Nanobody variants against a Halobacterium HTH domain protein

Target, an HTH domain protein from Halobacterium: MSQSQLAAPSRTADDDDSDITATGELMQRILDAFDDAECRQILESTDDAALTAGEIADECDLPSSTAYRKIDRLTEAGLLSETLRIRRSGKHVSEYTCTVDDVTLSVSHNGVEATLSCTPTDAGTAGPAQPFAD

Starting nanobody, numbered sequentially along its chain: EVQLLESGGGLVQPGGSLRLSCAASGFSFIFRAMSWVRQAPGKGPEWVSGISGIRGRTYYAASVKGRFTISRDNSKNTLYLQMNSLRAEDTAVYYCARGPSPGESSESVPRGQGTLVTVSS

All structures and binding effects here are computed predictions, not measurements.

1. The first design mutates the nanobody with Ser28Asp and Ser105Glu. Ser28 in CDR1 hydrogen-bonds to target Glu76, while Ser105 in CDR3 has no stable partner. Predicted affinity is about unchanged, so the start remains the best design so far. Glu105 forms a salt bridge with target Arg87, but Asp28 loses the hydrogen bond, so the effects may cancel.

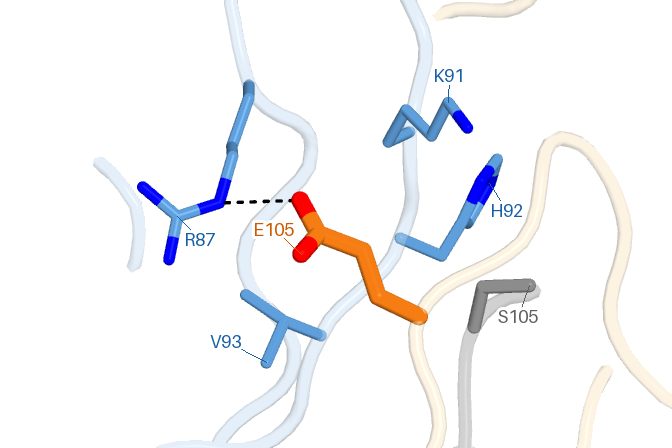
Ser105Glu, with the old side chain gray, the new one orange, and target Arg87, Lys91, His92 and Val93 blue. The close-ups each come from a single predicted structure, whose polar contacts are dashed; the text counts only contacts that most of the models share.

2. Arg32Lys (CDR1) comes with Ser52Tyr (CDR2). Arg32 forms salt bridges with target Asp72, Glu76 and Glu82, and Ser52 rests against target Thr83. The modelled interface deteriorates. Tyr52 gains a hydrogen bond to the target's Leu84 backbone, but Lys32 bridges only to Glu82. Lysine probably cannot span the acidic cluster as arginine's broad guanidinium group does.

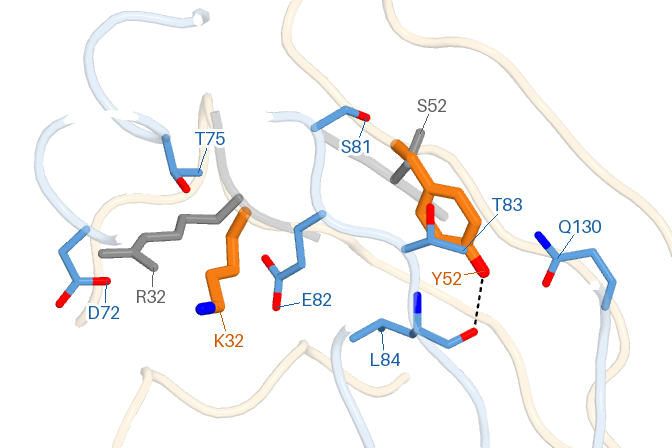
Ser52Tyr and Arg32Lys with target Asp72, Glu82, Thr83 and Leu84.

3. Arg32Ser replaces the same arginine, and Glu107Arg changes a CDR3 residue lying against target Lys91. Predicted affinity falls sharply, and no reliable pose emerges. Lost salt bridges and a positive charge beside Lys91 could both contribute.

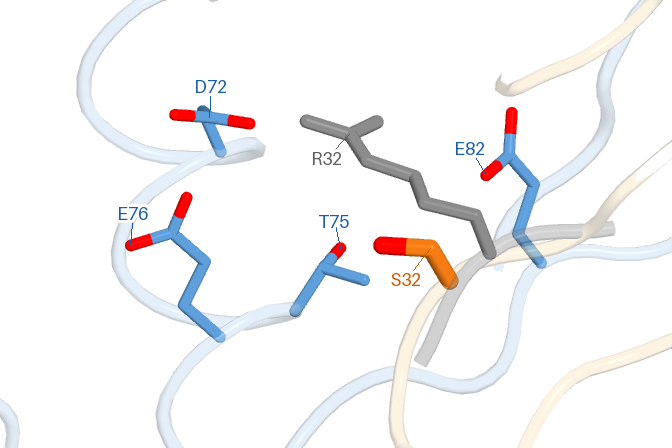
Arg32Ser with target Asp72, Thr75, Glu76 and Glu82.

4. Ser28Glu and Ser52Lys replace the serines touching target Glu76 and Thr83, respectively. The calculation strongly disfavors the pair. The nanobody's placement is uncertain, but long, charged side chains may fit these sites poorly, with Glu28 possibly repelled by Glu76.

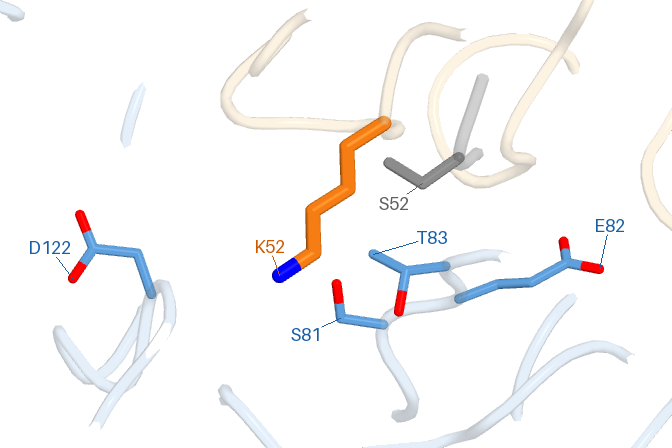
Ser52Lys with target Ser81, Glu82, Thr83 and Asp122.

5. Arg32Ala shortens the side chain facing the target's acidic cluster, while Arg57Lys alters a CDR2 residue that grazes target Ala129. This design is predicted to bind far more weakly and has no dependable pose. Losing Arg32's charge seems the likelier cause, although the mutations are not tested separately.

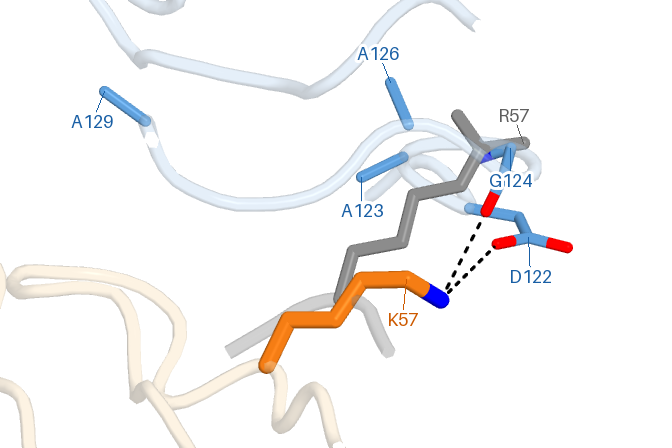
Arg57Lys with target Asp122, Ala126 and Ala129.

6. Pro100Ile and Ser106Asn both lie in CDR3. Pro100 sits against target His92 and Val93, its backbone hydrogen-bonding to Ser94, and Ser106 also touches His92. Predicted affinity is lower. In a shifted pose, Ile100 makes only glancing contacts and Asn106 has no steady partner. Proline's rigid ring may help shape the loop against this target strand.

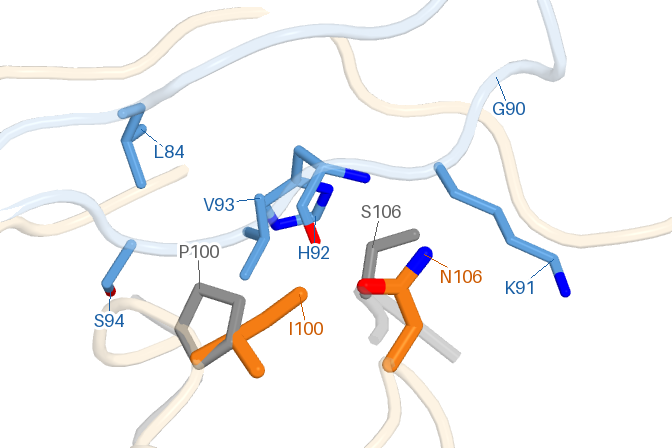
Pro100Ile and Ser106Asn with target His92, Val93 and Ser94.

7. Phe31Met is paired with Ser106Gly. Phe31 in CDR1 contacts target Leu26, Thr75, Glu76 and Gly78, while Ser106 meets target His92. The calculation disfavors this design. Gly106 gains a backbone hydrogen bond with His92, but Met31 retains only Glu76, suggesting that a flexible chain covers this surface less well than an aromatic ring.

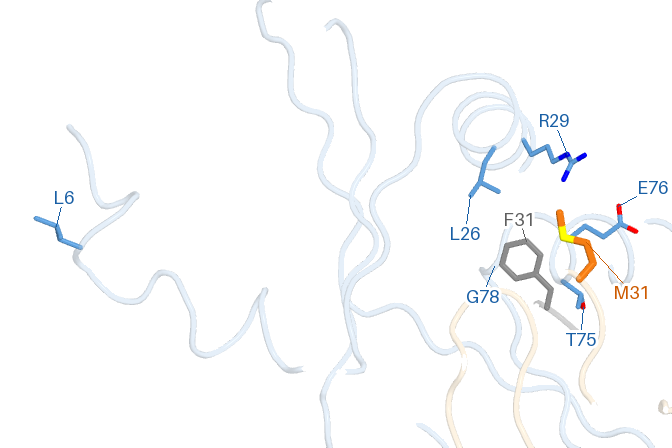
Phe31Met with target Leu26, Thr75, Glu76 and Gly78.

8. Arg32Asn and Ser106Asp change the residues facing the target's acidic cluster and His92. The modelled interface deteriorates severely, leaving no trustworthy pose. Short, neutral asparagine cannot supply arginine's salt bridges, which fits the other results at position 32, though Asp106 may contribute.

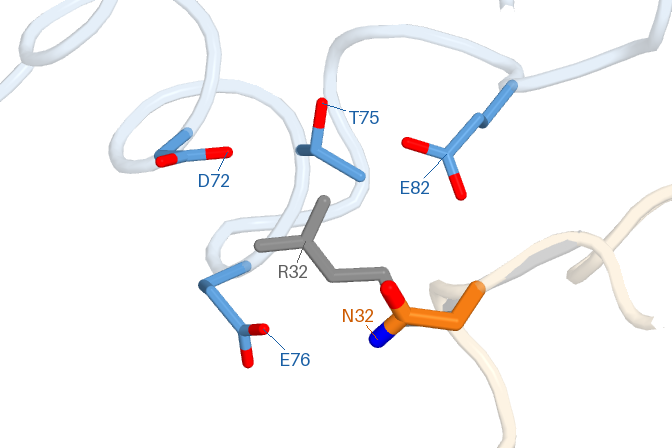
Arg32Asn laid onto the earlier design's pose, with target Asp72, Glu76 and Glu82.

9. Ile30Arg alone changes a CDR1 residue with no lasting target contact. Predicted affinity holds about level, and the mutation is not kept. Arg30 only brushes target Leu26, apparently adding little in this pose.

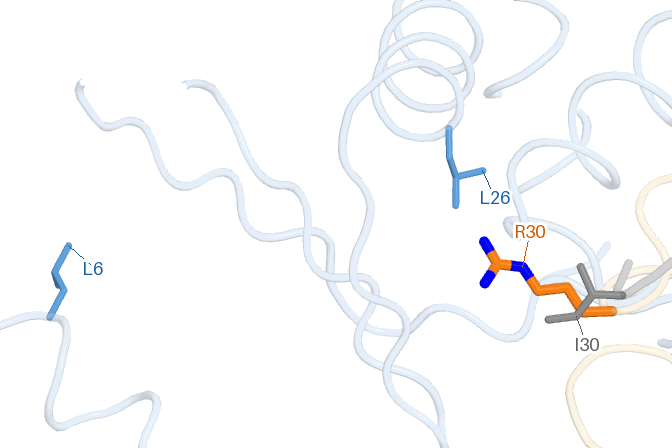
Ile30Arg with target Leu6 and Leu26.

10. Gly50Ser (CDR2) and Gly103Arg (CDR3) add side chains where Gly50 skims target Leu84 and Gly103 skims target Ala53 and Tyr68. Predicted affinity falls. Ser50 now packs against Leu84, but the pose moves, separating nanobody Ala33 from Leu84 and nanobody Pro100 from target His92. The added bulk may disturb existing packing.

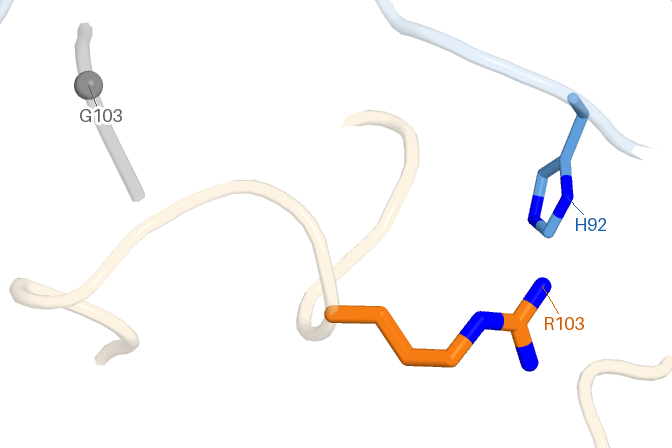
Gly103Arg with target His92, the old nanobody laid onto the new pose.

11. Phe31Met returns with Ala33Gly. Phe31 covers the patch around target Thr75, while Ala33 nestles against target Glu82, Thr83 and Leu84 and hydrogen-bonds to Glu82 through its backbone. Predicted affinity is far lower, with no well-defined pose. The drop exceeds that in design 7, hinting that alanine's methyl group or stiffer backbone matters.

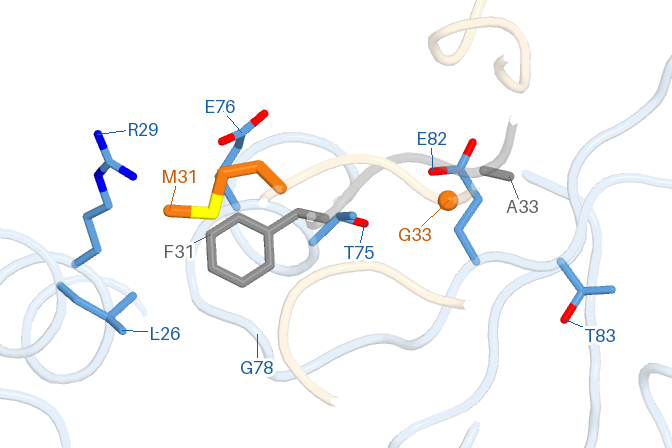
Phe31Met and Ala33Gly with target Leu26, Thr75, Glu82 and Thr83.

12. Ile30Thr accompanies Gly99Pro in CDR3. Ile30 has no stable partner, and Gly99 lightly touches target Leu84 and Ser94. The design is predicted to bind more weakly. Pro99 contacts target Glu82 and Leu84, but nanobody Gly53 loses its backbone hydrogen bond with Glu82. The new packing may come at the expense of backbone alignment.

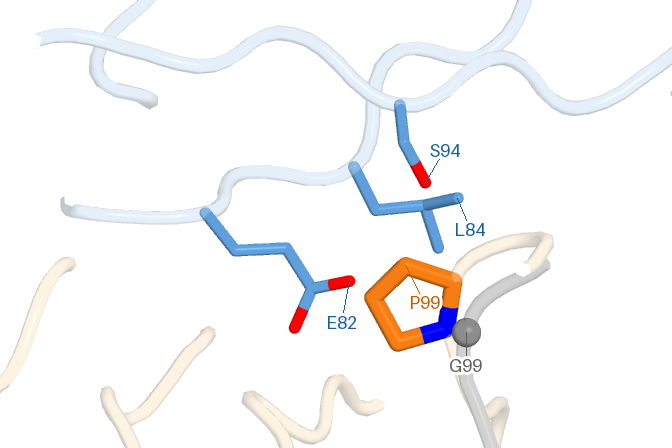
Gly99Pro with target Glu82, Leu84 and Ser94.

13. Ser28Gly and Ser106Arg replace the serines contacting target Glu76 and His92. The modelled interface deteriorates. Gly28 loses the hydrogen bond, and Arg106 lies against the similarly charged target Lys91. Either could account for the decline.

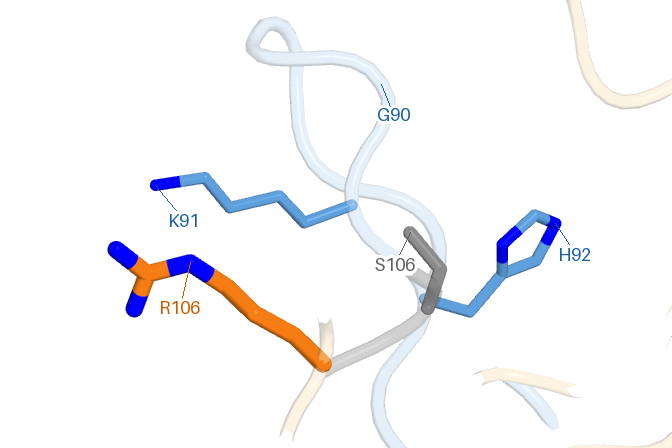
Ser106Arg with target Gly90, Lys91 and His92.

14. Ile54Gly and Thr58Gln both lie in CDR2, where Ile54 leans on target Ile20 and Thr58 has no steady contact. Predicted affinity rises, making this the best design so far. The pose shifts, yet neither new residue engages the target consistently, so their contacts do not explain the gain. Glycine might let the loop settle differently.

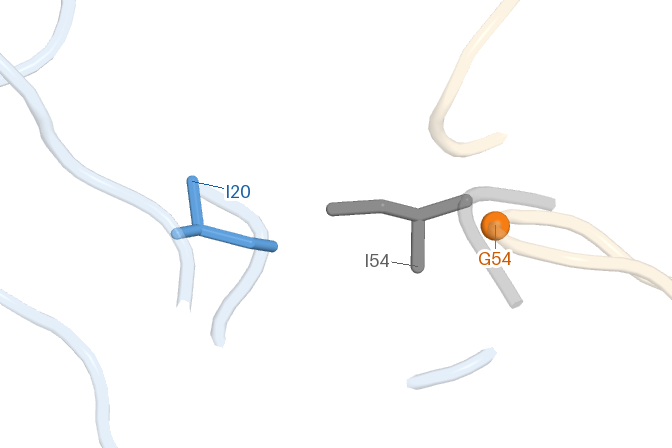
Ile54Gly with target Ile20.

15. On that new background come Ile51Met and Tyr59Arg in CDR2. Both original residues graze target Leu84, and Tyr59 also skims Thr83. The calculation disfavors the combination. Met51 has no stable contact, Arg59 only brushes Leu84, and nanobody Phe31 and Arg32 lose packing against target Ala77 and Thr75, respectively. The cost may be indirect, through a changed pose.

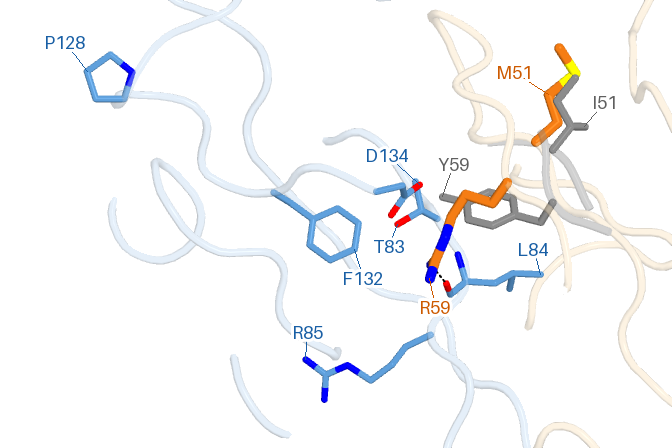
Tyr59Arg and Ile51Met with target Thr83, Leu84 and Arg85.

16. Ile30Arg is tried again, now with Ser52Asn. Ile30 still lacks a partner, and Ser52 touches target Thr83. The modelled interface improves, and both mutations carry forward. Arg30 packs against target Ile20, while Asn52 keeps Thr83 and hydrogen-bonds to the target's Leu84 backbone. Nanobody Phe31 trades some packing for a backbone hydrogen bond with target Glu82. Better pairing along this strand may explain the gain, but neither mutation is isolated on this background.

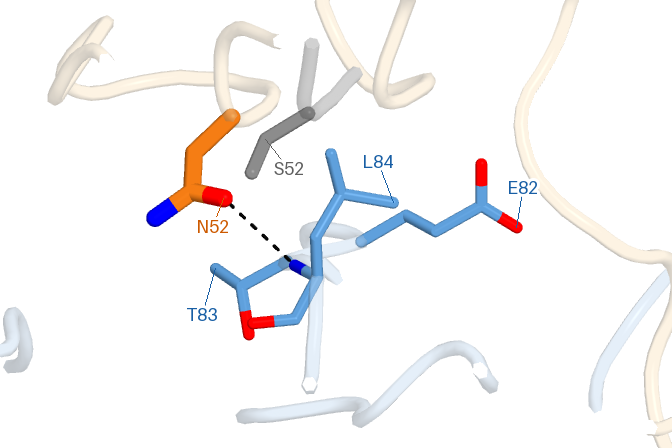
Ser52Asn with target Glu82, Thr83 and Leu84.

17. Ala33Thr and Pro100Val introduce branched side chains where Ala33 meets target Glu82 through Leu84 and Pro100 meets target His92 through Ser94. Predicted affinity falls steeply. Thr33 lacks the Thr83 contact, Val100 lacks His92, and the hydrogen bonds just gained by nanobody Phe31 and Asn52 disappear. These closely fitted sites may tolerate branching poorly.

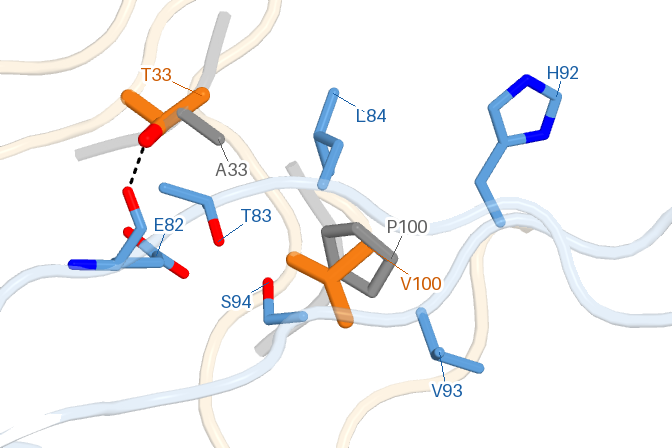
Pro100Val and Ala33Thr with target Glu82, Thr83, His92 and Val93.

18. Arg55Asp reverses the charge of a CDR2 residue that rests on target Pro120 and hydrogen-bonds to its backbone. The design is predicted to bind more tightly, and the mutation is kept. Asp55 merely grazes target Asp122, itself an acid, so the contacts leave this gain unexplained.

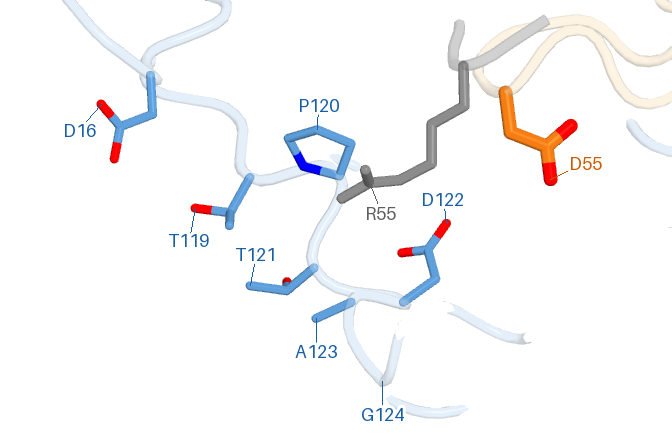
Arg55Asp with target Asp16, Pro120 and Asp122.

Design 18 is the best overall, carrying Ile30Arg, Ser52Asn, Ile54Gly, Arg55Asp and Thr58Gln. Its predicted affinity is far higher than the start's, and its interface is modelled with confidence.

Final nanobody: EVQLLESGGGLVQPGGSLRLSCAASGFSFRFRAMSWVRQAPGKGPEWVSGINGGDGRQYYAASVKGRFTISRDNSKNTLYLQMNSLRAEDTAVYYCARGPSPGESSESVPRGQGTLVTVSS

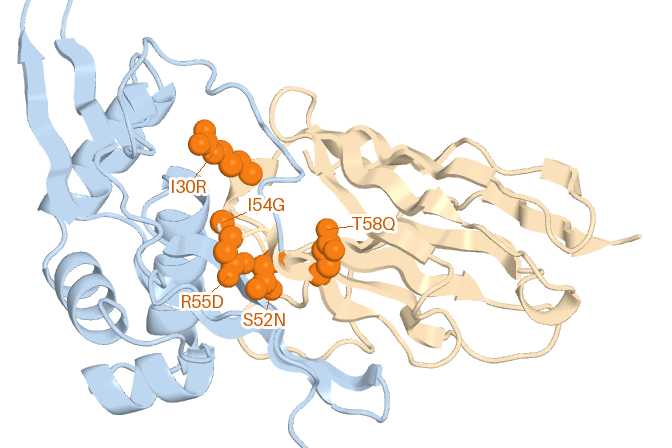
The final complex, with the target pale blue, the nanobody pale orange and side chains that differ from the start as orange spheres.

Against this target, the predictions favor arginine at nanobody position 32, spanning target Asp72, Glu76 and Glu82. Along the target's Glu82 to Leu84 strand, they favor backbone hydrogen bonds from aromatic Phe31, small Ala33 and Gly53, supported by a compact, neutral polar residue such as Asn52. Along the target's Lys91 to Ser94 strand, they favor rigid Pro100, small polar Ser106 and acidic Glu107, which forms a salt bridge with Lys91 in the final model.

Around this core, nanobody Ser28 hydrogen-bonds to target Glu76, and Arg30 rests on target Ile20. Framework Trp47 and CDR2 Tyr59 provide aromatic packing around target Ile86, while nanobody Pro102 meets target Tyr68 and Ile71. The calculation also favors nanobody Asp55 and the Gly54/Gln58 pair, without a clear explanation from contacts.

The predictions argue against replacing nanobody Arg32, Phe31, Ala33 or Pro100, placing a large side chain at position 52, or bringing positive charge near target Lys91. These cautions all come from paired mutations, and the evidence is strongest for keeping Arg32.